Interviewer: How does a binder grip a mostly helical surface crowded with glutamates, with only a few greasy side chains among them? That is the problem this site poses on a HEPN domain-containing protein from Alcaligenaceae.

The target sequence is: MQAWLRDSVGKLNDSGLAQATISTRLSAAYDAIFSGALALINAQGYRVDASEGHHKIAIEILASSLGYTEIQHEELQVVRESRNQRYDGRPPSELQVKEAREWAQRTLQDVCHWFEKRHPDLLKK

The starting binder, a nanobody, is: DVQLQESGGGLVQAGGSLRLSCAASGSVSSFKSMGWWRQAPGKEREFVARIYDDGGLLLADSVKGRFTISIDSAENTLALQMNRLKPEDTAVYYCFAKDSGNYWGQGTQVTVSS

Here is the predicted structure of the unmutated complex.
Amino acid sequence: MQAWLRDSVGKLNDSGLAQATISTRLSAAYDAIFSGALALINAQGYRVDASEGHHKIAIEILASSLGYTEIQHEELQVVRESRNQRYDGRPPSELQVKEAREWAQRTLQDVCHWFEKRHPDLLKK
Amino acid sequence: DVQLQESGGGLVQAGGSLRLSCAASGSVSSFKSMGWWRQAPGKEREFVARIYDDGGLLLADSVKGRFTISIDSAENTLALQMNRLKPEDTAVYYCFAKDSGNYWGQGTQVTVSS
């Protein structure tokens, strides 16, 4: 659980590196979100592999676990979809990266609060 | 106090085209992003397209190659050009705008008959 949260923080930091390509920064922001989702999934006794269909399910579980609205859930799925935008010949914009990073920051904070309520000693280790 | 109003919905045969417009009470250029969602009967609202202040664009996979989103600054509108329409595109289409808050229009019905 701590390893996934540390990975989430590292990926969020990577998404802010100016020397990385814009697509790399977007992917890193999304990976931060996904690592938080994996932490919640495993804490609740589920397993999800890295297949594309399971990314969508992981985001569904993240949103449900955190009590997000349907609109917030859909916004997270928009971030998931945007990470492949470069394969359509249309790289993401800086505002798309900023939005993805804002979601990554919010979900990381909310995942940490989720663990504080249920497993507070795991965050301190 | 942002108000959004959609127009341009209607009935069209499969394969046809429609152009939706969304008028805003404030300047469309003041938003960080604008977009379109849709809701078919008995379904949850789903993302269609989004355009960002810096020119970023994102389209749902189900509409790529058929729909185009744009902002017309002179008309102060957001537009959605819908080509090669299919019956599964039948829905109420909602305009969306975001700055510090989220704003929704009232919706316009699009019906695609086979």

Designer: Everything here, from structures to binding effects, comes from modelling rather than measurement. Numbering runs sequentially along each chain, not by an antibody scheme. Replacements are always in the binder, and each candidate is compared with the running best.

Interviewer: Take Tyr52Arg + Asp53Gly + Leu57Asp, all in CDR2. How does that change binding?

Designer: Tyr52 lies against the target's Leu95, Gln96 and Glu99, hydrogen-bonding to the last. Asp53 grazes Leu95, while Leu57 rests on Arg90 and makes a backbone hydrogen bond to Gln85. The change sharply erodes predicted binding, and no reliable pose emerges. Trading ring and hydrocarbon packing for charges may be the cost.

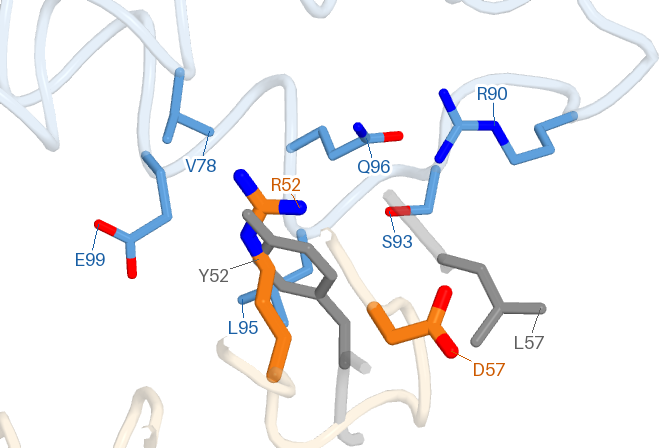
Tyr52Arg and Leu57Asp near the target's Arg90, Leu95 and Glu99, with old side chains gray, new ones orange and target residues blue. Each close-up shows one of several predicted models, with close polar atoms joined by dashes; the text follows the consensus of the predictions, so the two can differ.

Interviewer: Suppose Asp54Trp + Phe96Leu were introduced.

Designer: Asp54 touches the target's Leu95 and hydrogen-bonds to Ser93 and the backbone of Glu94 and Leu95. Phe96, in CDR3, brushes Glu75. Binding would probably weaken greatly, as the model cannot place the binder confidently. Tryptophan presumably cannot accept hydrogen bonds as the carboxylate does.

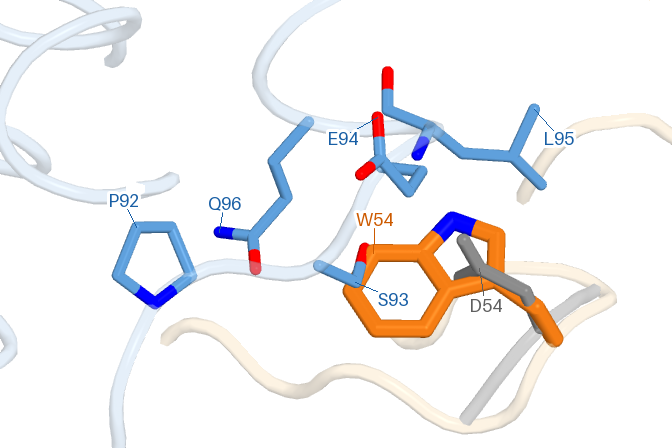
Asp54Trp laid onto the earlier pose, beside the target's Ser93, Glu94 and Leu95.

Interviewer: What happens with Lys32Arg + Asp53Ser?

Designer: Lys32, in CDR1, sits near the target's like-charged Lys98, and Asp53 grazes Leu95. Predicted binding increases greatly, making this the running best. Arg32 packs against Leu95, Ser53 still only grazes it, and the binder's Arg45 gains a backbone hydrogen bond to Glu70. Better packing or one less negative charge facing an acidic site could explain it.

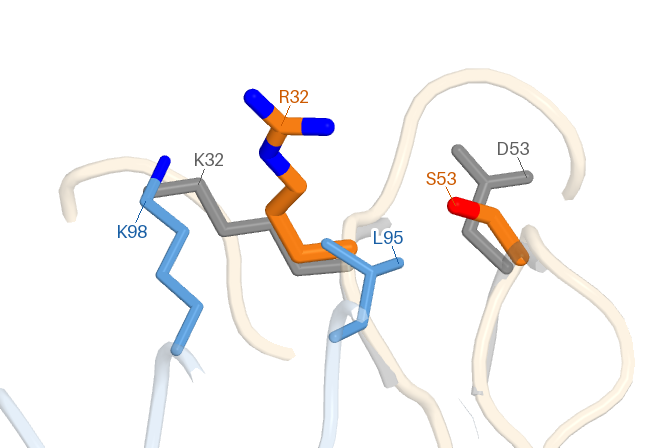
Lys32Arg and Asp53Ser near the target's Leu95 and Lys98.

Interviewer: From there, how does Tyr52Arg + Ser53Asp affect binding?

Designer: Tyr52 covers the target's Leu95, Gln96 and Glu99, with Ser53 at the margin. The pair severely erodes modelled binding, leaving no trustworthy pose. Arginine might seem suited to Glu99, but probably cannot replace the ring's packing, and the restored aspartate may add to the loss.

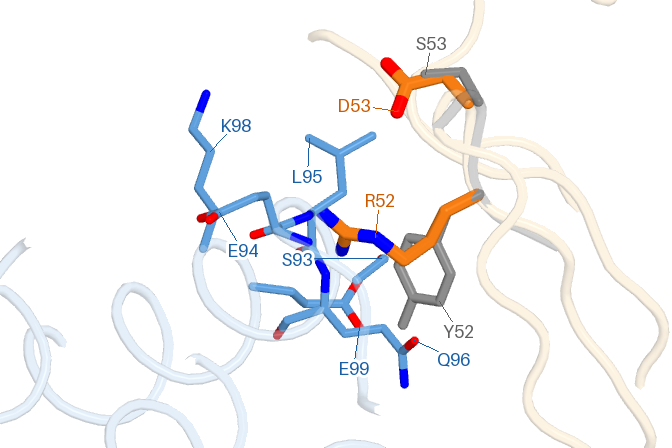
Tyr52Arg and Ser53Asp laid onto the earlier pose, near the target's Leu95, Gln96 and Glu99.

Interviewer: What would Gly56Leu + Leu58Val + Leu59Glu do?

Designer: Gly56 skims the target's Ser93 and Gln96, Leu58 sits on Val78 and Ser82, and Leu59 touches Tyr87. Binding would likely be much weaker, with no dependable pose. Crowding the glycine position or losing leucine packing could each be responsible.

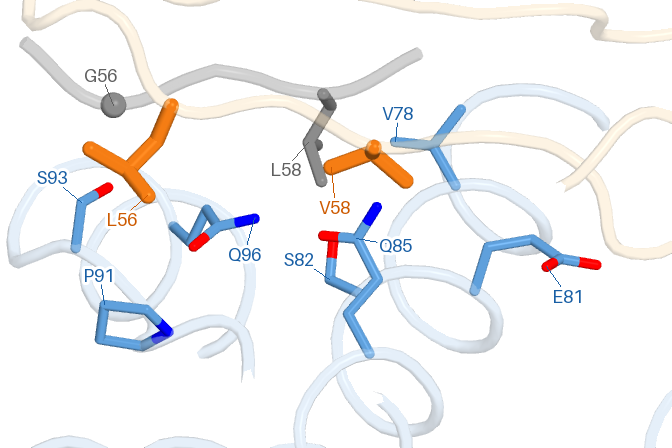
Leu58Val and Gly56Leu near the target's Val78, Ser82, Ser93 and Gln96.

Interviewer: And with Leu57Pro + Asp99Ser?

Designer: In the running best, Leu57 only brushes the target's Gln85 and Gln96, and the binder's Asp99 has no lasting contact. Computed binding decreases. Neither new residue holds onto the target. Proline lacks a backbone NH and may distort CDR2.

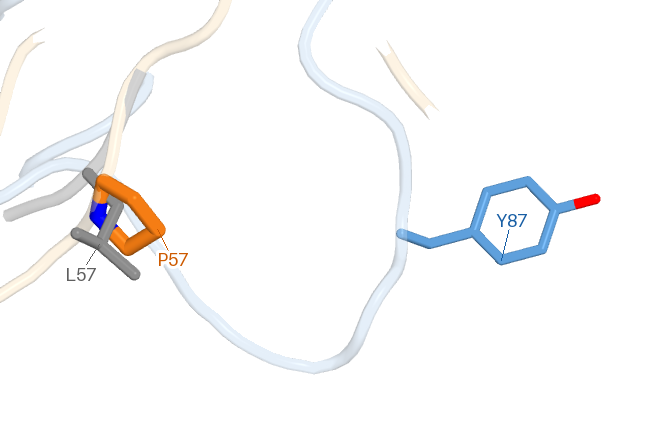
Leu57Pro near the target's Tyr87.

Interviewer: Explain the effect of Tyr52Ser + Ser53Thr.

Designer: They replace the ring over the target's Leu95, Gln96 and Glu99, and its lightly touching neighbor. That heavily erodes predicted binding. Ser52 hydrogen-bonds to Ser93 and touches Leu95 but loses Gln96 and Glu99, while Thr53 stays marginal. The framework's Trp37 shifts from Ile71 to Val78. Serine seems too small to fill the space.

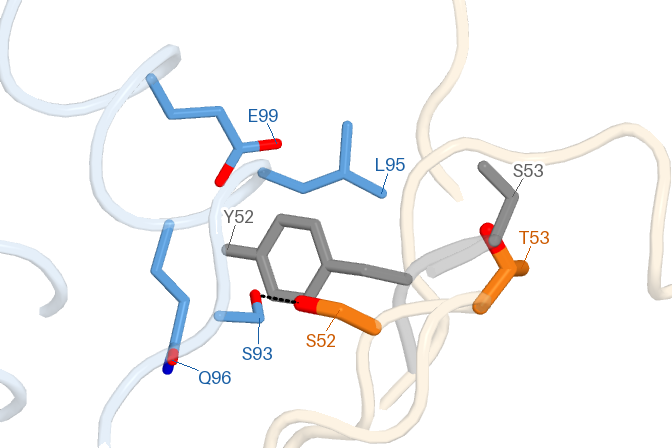
Tyr52Ser and Ser53Thr near the target's Ser93, Leu95, Gln96 and Glu99.

Interviewer: Suppose CDR3 received Asp99Ser + Gly101Ser + Asn102Asp.

Designer: None of those binder residues touches the target consistently. Binding would likely improve, and this becomes the running best, keeping Arg32 and Ser53. The new residues make no lasting contact either, and the binder's Arg45 loses its backbone bond to Glu70, so the contacts do not explain the gain.

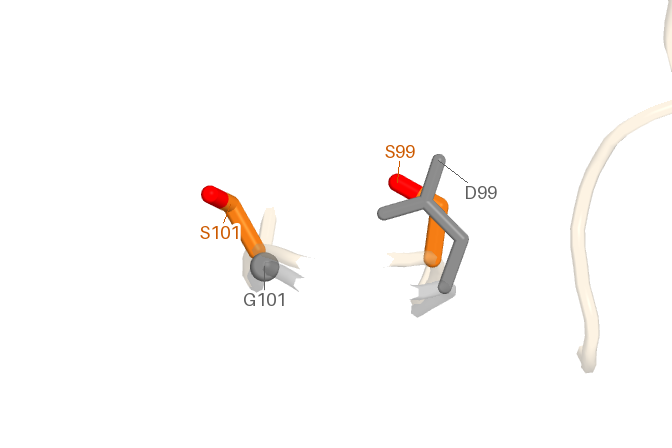
Asp99Ser and Gly101Ser, with no target residue close enough to be drawn.

Interviewer: What happens to binding with Arg32Tyr + Leu58Thr?

Designer: Arg32 now forms a salt bridge with the target's Glu102, and Leu58 sits on Val78 and Ser82. Predicted binding decreases. Tyr32 packs against Leu95 and Glu99 and hydrogen-bonds to their backbone. Thr58 keeps leucine's partners and hydrogen-bonds to Gln96, as does Leu57's backbone. These additions apparently do not repay the lost charge pair and reduced hydrocarbon.

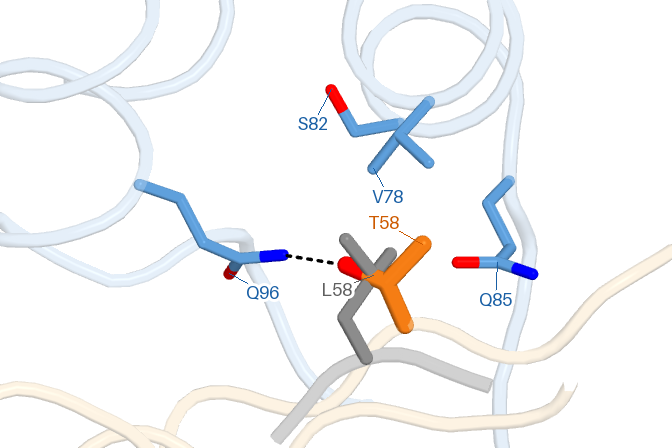
Leu58Thr near the target's Val78, Ser82 and Gln96.

Interviewer: How does Ser53Arg + Asp54Leu + Leu58Ala change things?

Designer: Ser53 grazes the target's Leu95, Asp54 hydrogen-bonds along Ser93 to Leu95, and Leu58 covers Val78 and Ser82. The set badly erodes expected binding, and the pose becomes uncertain. Leucine's side chain cannot hydrogen-bond and alanine covers little, so two anchors may fail together.

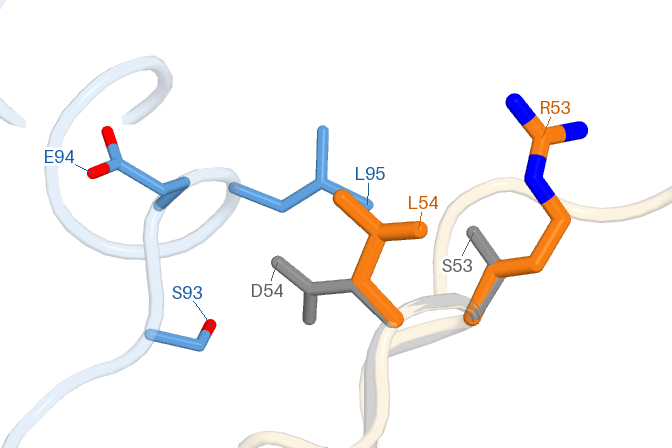
Asp54Leu and Ser53Arg laid onto the earlier pose, beside the target's Ser93, Glu94 and Leu95.

Interviewer: What would follow from Ser53Arg + Leu57Ile + Asp102Ser?

Designer: Ser53 is peripheral, and the binder's Asp102 has no stable partner. Leu57 here rests on the target's Arg90, its backbone bonded to Gln85. Binding would probably weaken. The replaced positions keep their contacts, but Arg32 approaches the target's Lys98, and the framework's Trp37, Arg45 and Phe47 lose contacts with Glu75, Ile71 and Glu74, respectively. The binder may sit slightly differently.

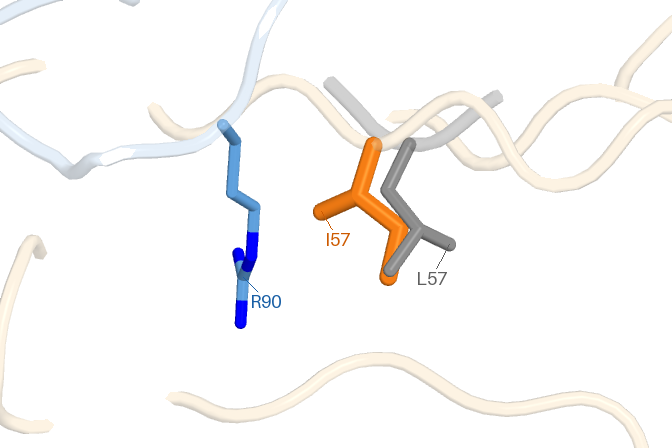
Leu57Ile beside the target's Arg90.

Interviewer: And binding with Arg32Ser + Tyr52Trp + Leu57Thr?

Designer: The old residues pair with the target's Glu102, cover Leu95, Gln96 and Glu99, and rest on Arg90, respectively. Modelled binding decreases. Trp52 keeps tyrosine's contacts and reaches Val78, and Thr57 hydrogen-bonds to Arg90. But Ser32 has no salt bridge, and the same framework contacts disappear, which may outweigh those gains.

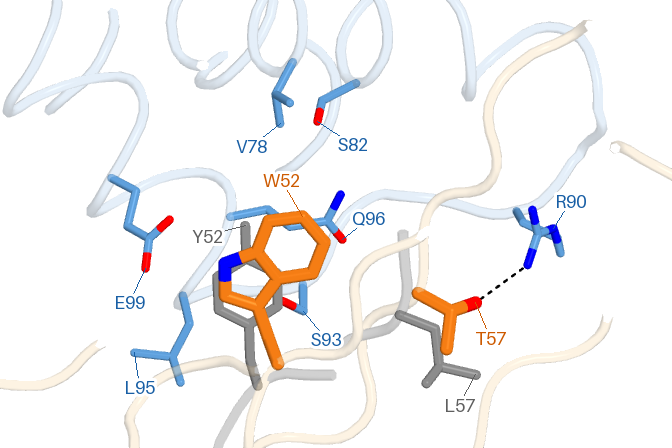
Tyr52Trp and Leu57Thr near the target's Val78, Arg90, Leu95 and Glu99.

Interviewer: Explain what Tyr52Trp + Asp54Glu + Leu58Met does.

Designer: Tyr52 and Asp54 hold the stretch around the target's Leu95, and Leu58 covers Val78 and Ser82. These conservative-looking replacements steeply erode predicted binding, with no convincing pose. Trp52 allowed a pose before, so suspicion falls on the others. Glutamate may be too long for aspartate's hydrogen bonds.

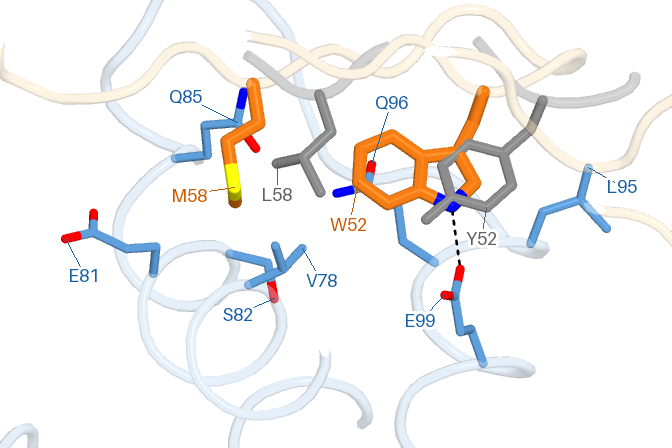
Tyr52Trp and Leu58Met near the target's Val78, Ser82, Leu95 and Glu99.

Interviewer: Suppose Tyr52Arg + Leu57Ile were made.

Designer: Tyr52 packs around the target's Leu95 and bonds to Glu99, while Leu57 meets Arg90 and Gln85. Binding would probably weaken drastically, and no pose is reliable. Ile57 preserved its contacts earlier, making Arg52 the likelier cause.

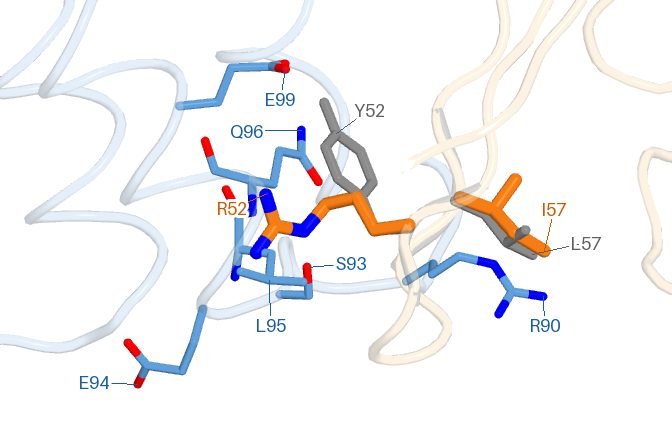
Tyr52Arg and Leu57Ile laid onto the earlier pose, near the target's Arg90, Leu95 and Glu99.

Interviewer: What happens with Arg50Lys + Tyr52His + Leu57Trp?

Designer: Arg50 forms salt bridges with the target's Glu75 and Glu99, Tyr52 also engages Glu99, and Leu57 rests on Arg90. Computed binding decreases greatly. Lys50 pairs only with Glu99, and His52 bonds to it without packing there. Trp57's backbone bond switches from Gln85 to Arg90, and the binder's Phe47 leaves Glu74. Lysine likely cannot span the glutamates as arginine's broad head does.

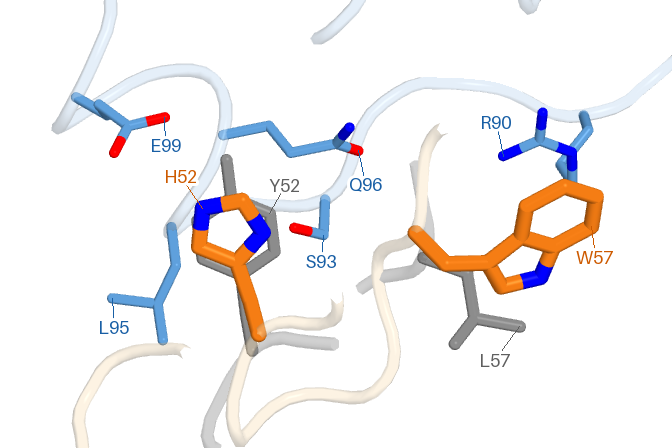
Tyr52His and Leu57Trp near the target's Arg90, Leu95, Gln96 and Glu99.

Interviewer: How does Arg32Trp + Asp54Ser + Leu57Trp change binding?

Designer: Arg32 pairs with the target's Glu102, Asp54 bonds along Ser93 to Leu95, and Leu57 lies on Arg90. The combination strongly erodes predicted binding, leaving the pose unresolved. The salt bridge becomes impossible, and serine is probably a poor substitute for a carboxylate.

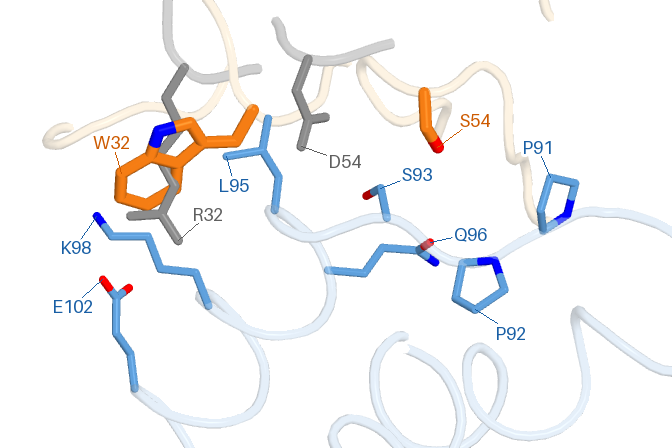
Arg32Trp and Asp54Ser near the target's Ser93, Leu95, Lys98 and Glu102.

Interviewer: What would Asp54Leu + Leu57Asp do?

Designer: They swap the aspartate by the target's Ser93 with the leucine on Arg90. Binding would likely fall a long way, with no credible pose. Any attraction between Asp57 and Arg90 apparently cannot compensate for losing Asp54's hydrogen bonds.

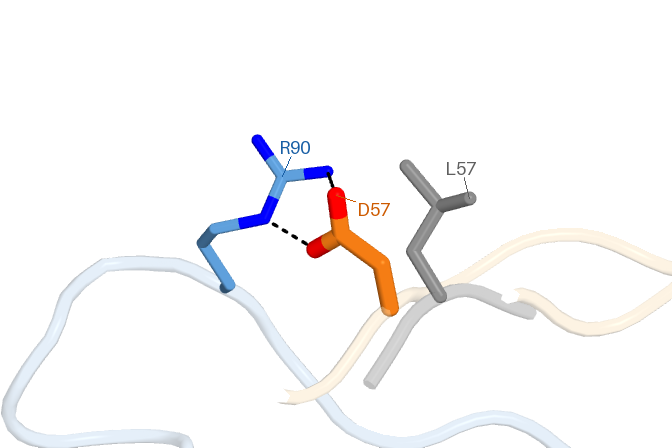
Leu57Asp beside the target's Arg90.

Interviewer: What happens with Arg32Lys + Arg50Tyr + Leu58Tyr?

Designer: Arg32 pairs with the target's Glu102, Arg50 with Glu75 and Glu99, and Leu58 covers Val78 and Ser82. Predicted binding decreases sharply. Lys32 sits near the like-charged Lys98, and Tyr50 merely brushes Glu75. Tyr58 packs on Val78, Glu81 and Gln85 and hydrogen-bonds to Glu81, but the lost salt bridges probably matter more.

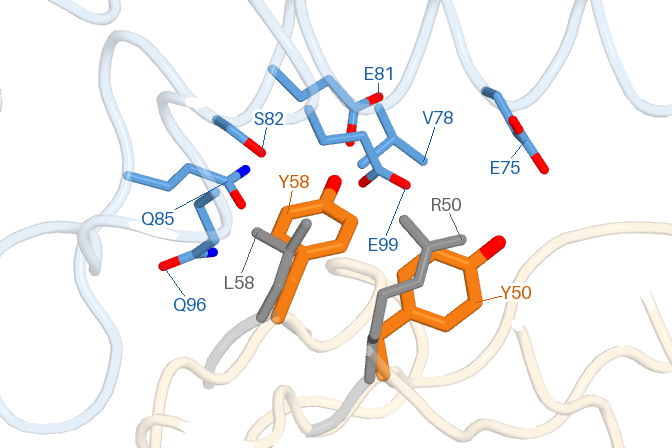
Leu58Tyr and Arg50Tyr near the target's Glu75, Val78, Glu81 and Glu99.

Interviewer: Which design comes out best overall?

Designer: The one carrying Lys32Arg + Asp53Ser + Asp99Ser + Gly101Ser + Asn102Asp. Its predicted binding is far better than the starting design's, with a confidently modelled interface.

Its sequence is: DVQLQESGGGLVQAGGSLRLSCAASGSVSSFRSMGWWRQAPGKEREFVARIYSDGGLLLADSVKGRFTISIDSAENTLALQMNRLKPEDTAVYYCFAKSSSDYWGQGTQVTVSS

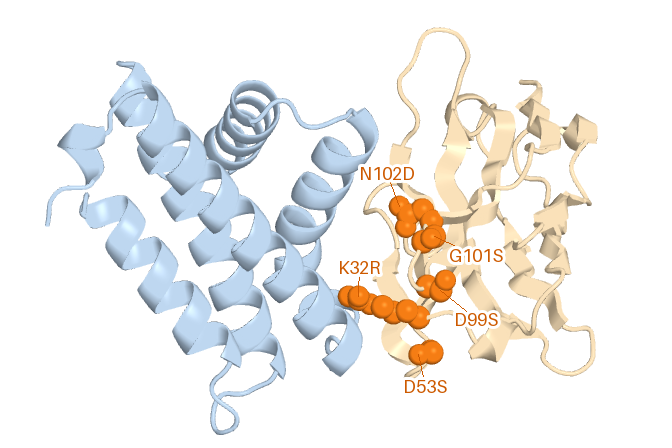
The whole final complex, with the target pale blue, the binder pale orange and side chains that differ from the start as orange spheres.

Interviewer: So what does this target want from a binder?

Designer: The predictions favor arginines at binder positions 32 and 50, reaching the target's Glu102, Glu75 and Glu99. They favor tyrosine at 52 over Leu95, Gln96 and Glu99, aspartate at 54 bonding to Ser93 and the adjoining backbone, and leucines at 57 and 58 against Arg90, Val78 and Ser82. Serine suits the marginal position 53.

The framework contributes too: Trp37, Arg45, Phe47 and Trp104 pack along the target's helix from Ile71 to Val78, and Lys64 pairs with Asp88.

Replacements came in groups, so individual roles remain inferences. Still, the predictions argue against replacing Asp54, putting arginine or a smaller residue at 52, or trading the arginines' salt bridges for extra packing and hydrogen bonds.